The surface this nanobody covers lies on a class II aldolase/adducin N-terminal domain-containing protein from the FCB group. It spans helices, strands and loops, mixing hydrophobic side chains with acidic ones.

Target: MVIQKWTAKMKPMQRPEFIETLKELNHLYRKHGRVVWSRVHNELYGGHVIFMERDFPDIQTLDTDETHSLEPDIFETKVRLLESVVPGSVVVTHYHAVDMA

Starting nanobody: QVQLVETGGGLVQTGGSLRLSCKASGRTLEAYDMGWFRQAPGKERDFVAKILGFVGRITYADSVKGRFTISRDNASNMVYLLMNNLKPEDTAVYYCAAGRYARGSGTTPEDYDYWGQGTQVTVSS

Predicted complex (target, then binder):
Amino acid sequence: MVIQKWTAKMKPMQRPEFIETLKELNHLYRKHGRVVWSRVHNELYGGHVIFMERDFPDIQTLDTDETHSLEPDIFETKVRLLESVVPGSVVVTHYHAVDMA
Amino acid sequence: QVQLVETGGGLVQTGGSLRLSCKASGRTLEAYDMGWFRQAPGKERDFVAKILGFVGRITYADSVKGRFTISRDNASNMVYLLMNNLKPEDTAVYYCAAGRYARGSGTTPEDYDYWGQGTQVTVSS
């Protein structure tokens, strides 16, 4: 299992707008059969960092999701989402899940 | 409604280096796929490198892999192409491109919506 983690710093007082826009983005992702964002967390102490994750069964599914055309409604929603974060603060990281069973 | 302006082209010796810059005007460019293309005299525009919007995955043409590096500074709305170990066959007009709605692989000119005017790179023997 591959995990994509998206992290950013929130602009002041933008958390409610970010969360509502992300819910809209996930609705559009479901409508188009795309993998949705989950496990959305704010940093507990210090900064205004938020992160969110998506899970893919394998690397091939991740590659397909990243190389296909974006739908215009998804693109515009991503633009609105990015307006709630500090420019240049986005970091994207990928992980292999470790089985702890 | 995105305007792109390339700078940093010029004359350089074989084995030399240049860094191209693409300044974009507009709101948040982080959502756009950004690409570099080049066109030699009498040839079509060829893919050089791209960086995907939102998630930032990078792809290079085989001919430049290991020599060129694309990067993006979203705080300044800048995209860069660092070109090392330049060869005469790298001589071309280099174009910056931005795509909102990418179709296909993102490696053809038709996949991009907005284009800069280009900057000339000339590599001499």
């Amino acid at each position: 299992m591959v995990i994509q983690k998206w992290t950013a710093k929130m602009k002041p007082m933008q958390r409610p707008e970010f969360i509502e826009t992300l819910k809209e983005l996930n609705h559009l992702y479901r409508k188009h059969g795309r993998v949705v964002w989950s496990r959305v967390h704010n940093e507990l102490y210090g900064g205004h960092v938020i992160f969110m994750e998506r899970d893919f069964p394998d690397i091939q599914t991740l590659d397909t999701d990243e190389t296909h055309s974006l739908e215009p409604d998804i693109f515009e929603t991503k633009v609105r989402l990015l307006e709630s974060v500090v420019p240049g603060s986005v970091v994207v990281t990928h992980y292999h899940a470790v089985d702890m069973a | 409604q995105v305007q792109l302006v390339e700078t940093g082209g010029g004359l350089v010796q074989t084995g030399g280096s240049l860094r191209l810059s693409c300044k974009a005007s507009g709101r948040t460019l982080e959502a756009y796929d950004m690409g570099w293309f080049r066109q030699a005299p009498g040839k079509e525009r060829d893919f050089v490198a791209k960086i995907l919007g939102f998630v930032g995955r990078i792809t290079y043409a085989d001919s430049v892999k290991g020599r060129f590096t694309i990067s993006r500074d979203n705080a300044s709305n800048m995209v860069y192409l660092l070109m090392n170990n330049l060869k005469p066959e790298d001589t071309a007009v280099y174009y910056c491109a931005a795509g909102r709605y990418a179709r296909g692989s993102g490696t053809t000119p038709e996949d991009y919506d907005y284009w800069g005017q280009g900057t000339q790179v000339t590599v001499s023997s």

Residues are numbered sequentially along each chain, not by an antibody scheme. Every substitution is in the binder, and each step is compared with the parent, the best design so far. All structures and binding changes are computed, and none is confirmed by measurement.

Step 1. What do E30Y and F54L together mean for binding?

Prediction: Reduced binding. In the parent, E30 in CDR1 rests on target L82 and V90. F54 in CDR2 sits among target W6, W37, M52, K78, L81 and L82, with a backbone hydrogen bond to W6. The variant cannot be placed reliably, and either substitution could be responsible.

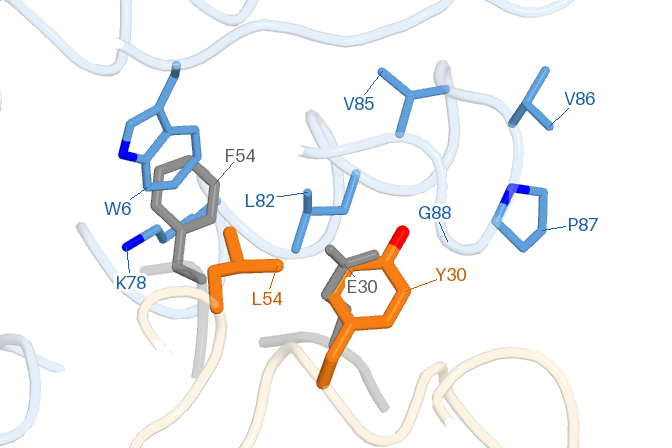
F54L and E30Y near target W6, K78 and L82, with old side chains gray, new ones orange and target residues blue. These views use one predicted model apiece and draw its polar contacts as dashes; the description keeps to bonds found in a majority of the models.

Step 2. Would A31M bind more weakly than the parent, or more strongly?

Prediction: More weakly, most likely. A31 in CDR1 lies against the helical target residues F75 and V79. Methionine yields no dependable model of the complex, perhaps because it is too long for the gap.

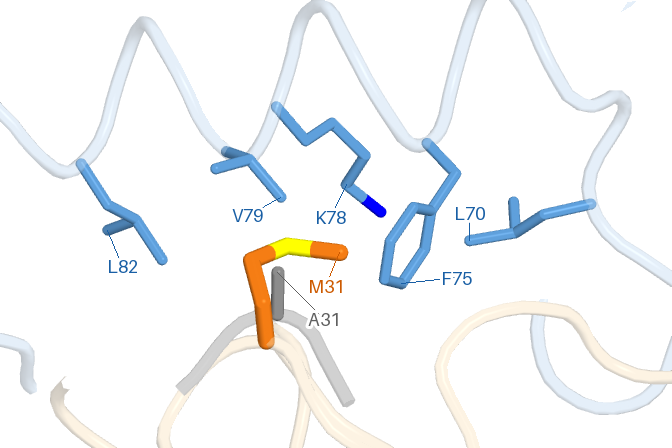
A31M beside target F75, K78, V79 and L82.

Step 3. E30D with G104L: good idea or bad for binding?

Prediction: Neither; binding holds steady. The shorter D30 keeps target L82 but loses V90. In CDR3, G104 only grazes target T67 and S69, whereas L104 makes a backbone hydrogen bond to T67. Binder Y101 also gains target F75, yet the parent stays.

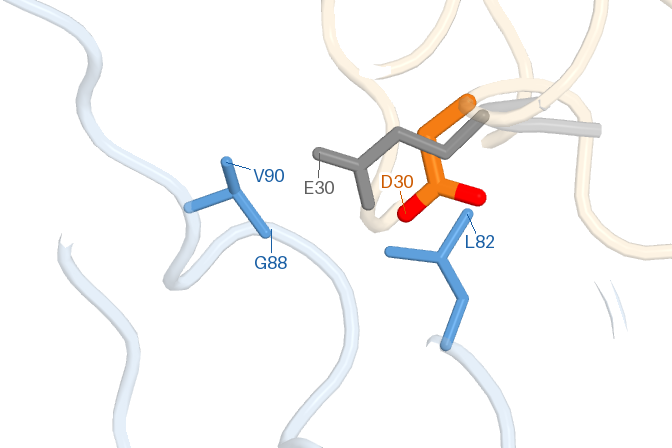
E30D beside target L82, G88 and V90.

Step 4. If Y32F and Y101V were made, would binding suffer?

Prediction: No, it would hold steady. F32 in CDR1 meets target F75 as tyrosine does, suggesting the hydroxyl is dispensable. Position 101 trades target E71 and P72 for L70, and binder V55 loses target E66. Neither substitution is kept.

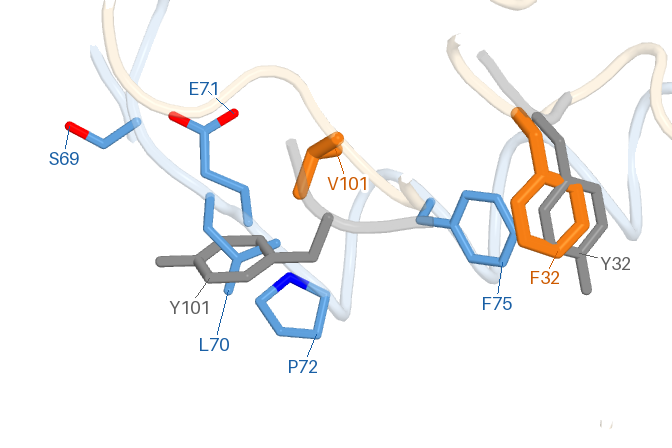
Y101V and Y32F near target L70, E71, P72 and F75.

Step 5. Are F54L and R103I expected to increase affinity?

Prediction: No; a decrease is expected, and the binding mode becomes uncertain. R103 in CDR3 merely brushes target S69, while F54 has many neighbours. Since F54L also appears in step 1, losing the ring is the likelier cause, though it is not isolated.

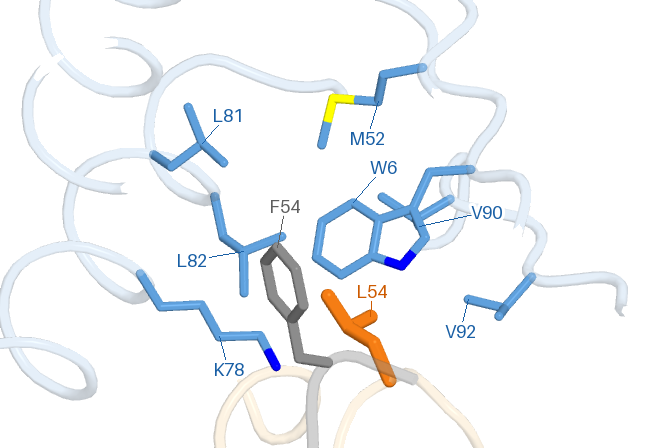
F54L among target W6, M52, K78, L81 and L82.

Step 6. Might A31Q bind more poorly?

Prediction: Yes, much more poorly, with no trustworthy placement. Glutamine brings length and polarity where alanine meets target F75 and V79. Alongside methionine, this suggests that space is tight and a polar group is especially unwelcome.

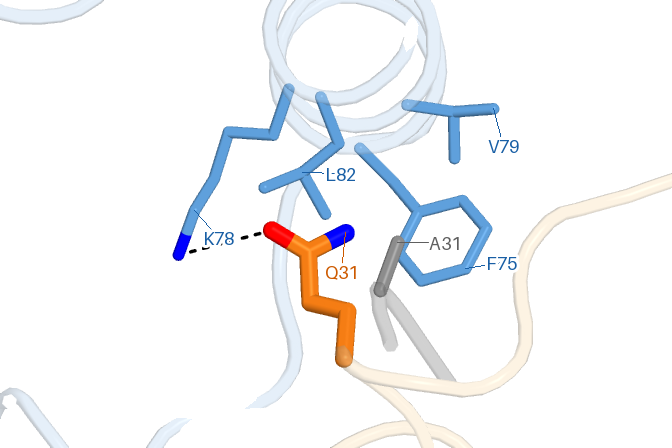
A31Q beside target F75, K78, V79 and L82.

Step 7. How does V55T affect binding?

Prediction: Enhanced binding. V55 in CDR2 contacts target Q4 and E66. Threonine keeps both, reaches W37 and hydrogen-bonds to E66, so a hydroxyl on a similar shape plausibly suits this acidic neighbour. Binder R57 gains target L62, while binder Y101 loses target E71. This variant becomes the parent.

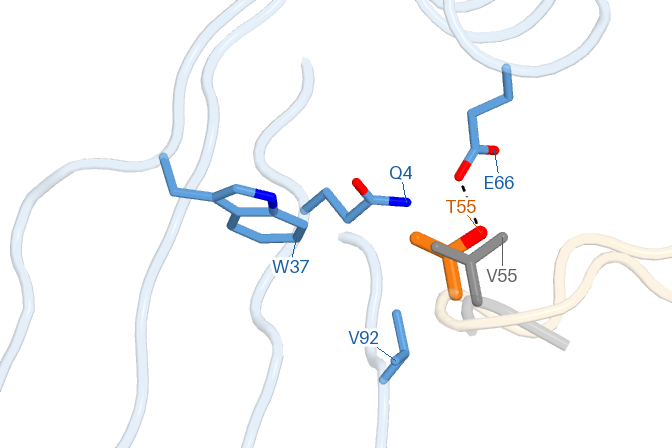
V55T among target Q4, W37 and E66.

Step 8. Would F54I weaken binding or strengthen it?

Prediction: Weaken it, most likely. F54, which now also touches target L25, fills a largely hydrophobic pocket. With isoleucine, no convincing complex emerges. This single substitution suggests that a smaller, branched side chain cannot replace the broad ring. The parent stands.

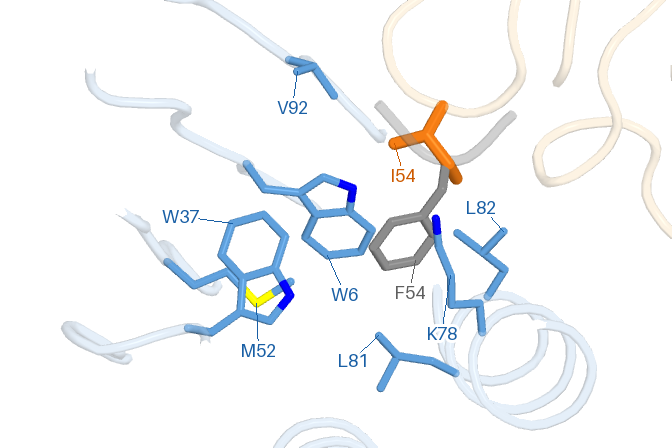
F54I among target W6, W37, M52, L81 and L82.

Step 9. Are L52I and R57W a good idea or a bad one?

Prediction: A good idea; affinity rises. In CDR2, L52 leans on target E66, which I52 scarcely reaches. R57 contacts target L62 and forms salt bridges with D63 and E66. W57 gives up those bridges but lies against I59, L62, D63, E66 and H94, hydrogen-bonding to D63. That wider coverage may outweigh the lost charge pairing. Both substitutions are carried forward.

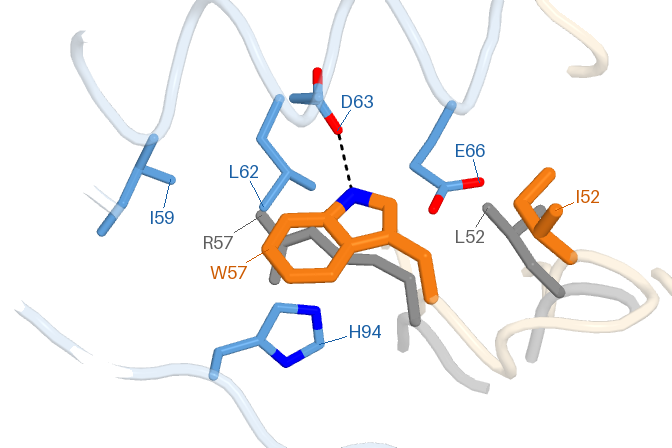
R57W and L52I near target I59, L62, D63, E66 and H94.

Step 10. If R100K were made, would binding suffer?

Prediction: No, it would stay level. Both side chains at this CDR3 position rest on target F75, so either long, basic residue seems to serve. R100 remains.

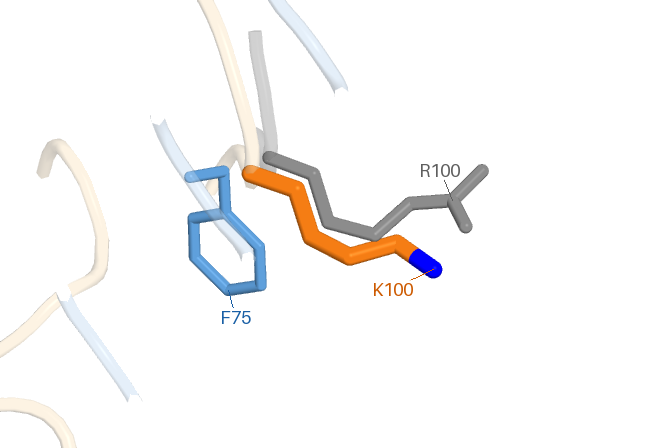
R100K beside target F75.

Step 11. Should F54E with S105T increase affinity?

Prediction: No; a large decrease is expected, and the complex cannot be modelled with confidence. S105 in CDR3 hardly meets target T67. The likelier cause is F54E, which removes the ring and puts a charge into a mostly nonpolar pocket, though the pairing leaves that unproven.

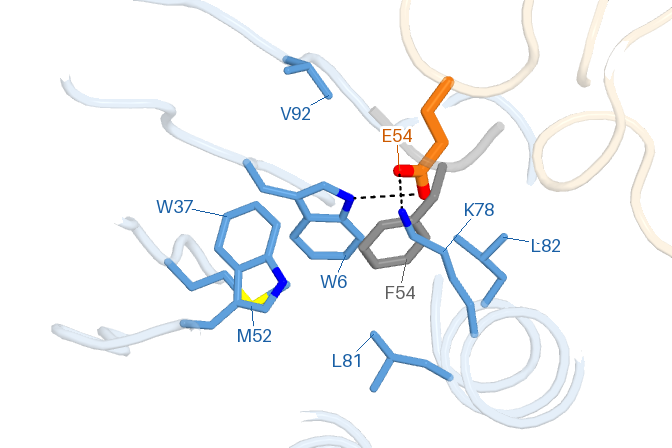
F54E among target W6, W37, M52, L81 and L82.

Step 12. Might I52L with R103K bind more poorly?

Prediction: No; binding should be similar. L52 regains its contact with target E66, and K103 skims target S69 as arginine does. Binder E30 swaps target L82 for a hydrogen bond to the G88 backbone, and binder F54 picks up target L25. The parent is unchanged, and this near reversal of L52I suggests that W57 drives the gain in step 9.

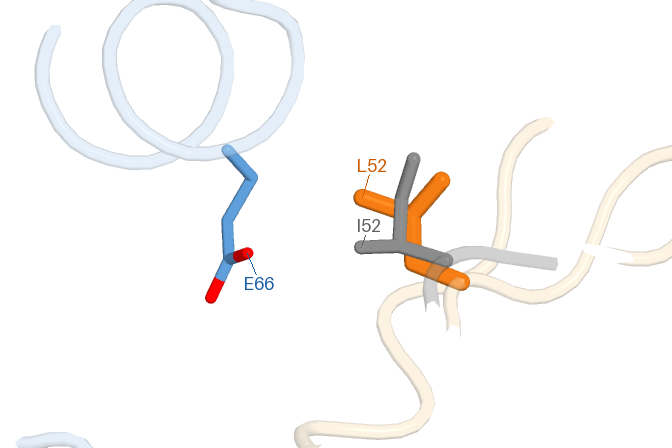
I52L beside target E66.

Step 13. What is the consequence of S105G for binding?

Prediction: Unaltered binding. Serine and glycine alike make only glancing contact with target T67, so this side chain probably contributes little. S105 stays.

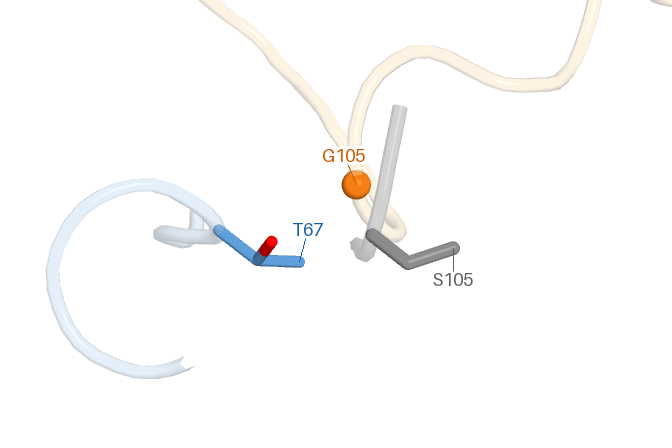
S105G beside target T67.

Step 14. Would Y32P with I52V bind more weakly or more strongly?

Prediction: Far more weakly, most likely. Y32 lies on target F75, but P32 holds no stable contact, and binder A31 loses F75 too. V52, like I52, only grazes target E66. Proline, which removes the ring and constrains the backbone, is the probable cause, though it is not tested alone.

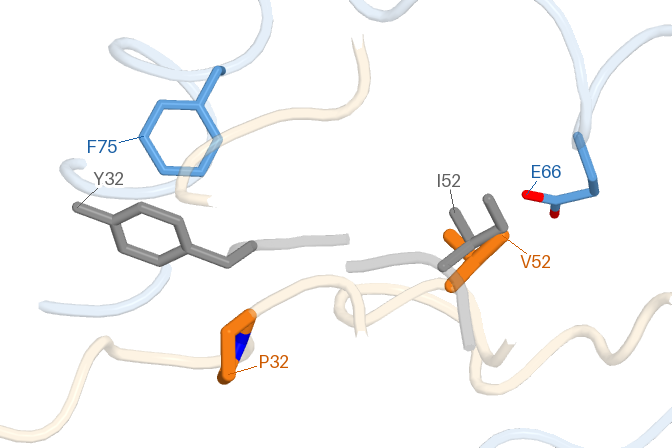
Y32P and I52V near target F75 and E66.

Step 15. T28I: good or bad for binding?

Prediction: Good; affinity rises. T28 in CDR1 touches target L82 in the starting design but has no lasting contact in this parent. Isoleucine settles against target V79, L82 and E83, probably because its larger nonpolar side chain suits that helix face. Binder E30 gains a hydrogen bond to the target G88 backbone, binder F54 reaches target L25, and framework N74 meets target G88. This variant is the new parent.

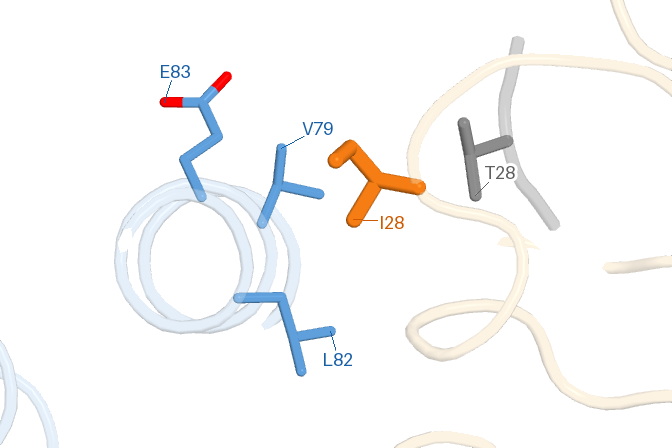
T28I beside target V79, L82 and E83.

Step 16. If Y32R were made, would binding suffer?

Prediction: Yes, it would. R32 still contacts target F75, and binder R103 gains a salt bridge with target E71. However, binder I28, E30 and F54 lose their contacts with target L82, G88 and L25, respectively. An aromatic ring at 32 may seat CDR1 better, and Y32 is retained.

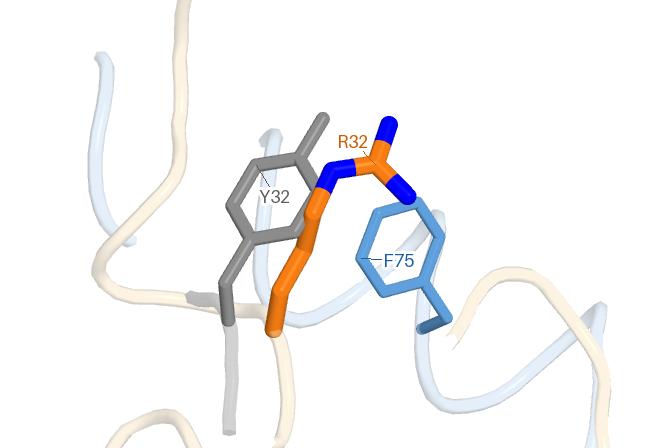
Y32R beside target F75.

The best design overall comes from step 15 and carries T28I, L52I, V55T and R57W. It is predicted to bind far better than the starting nanobody, with moderate confidence in the modelled interface.

Final nanobody: QVQLVETGGGLVQTGGSLRLSCKASGRILEAYDMGWFRQAPGKERDFVAKIIGFTGWITYADSVKGRFTISRDNASNMVYLLMNNLKPEDTAVYYCAAGRYARGSGTTPEDYDYWGQGTQVTVSS

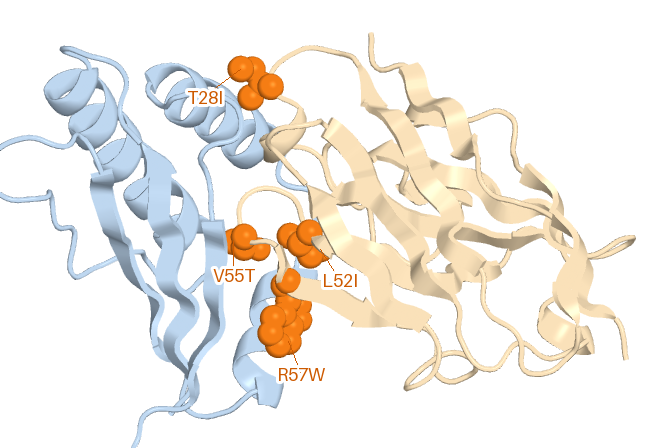
The whole final complex, with the target pale blue, the binder pale orange and side chains that differ from the start as orange spheres.

For this target, the predictions favor phenylalanine at binder position 54, filling the pocket around target W6, W37, M52, L81 and L82. Nearby, they favor threonine at 55 to hydrogen-bond with target E66, and tryptophan at 57 to cover target I59, L62, D63 and H94. Along the helix bearing target F75, V79 and L82, they favor hydrophobic isoleucine at binder 28, small alanine at 31 and an aromatic ring at 32. Binder R27, never varied, pairs with target E83.

Binder position 52 and the CDR3 positions tested appear more tolerant, although no CDR3 substitution comes with a predicted gain. The predictions argue against aliphatic or acidic replacements at 54, long side chains at 31, and proline or arginine at 32.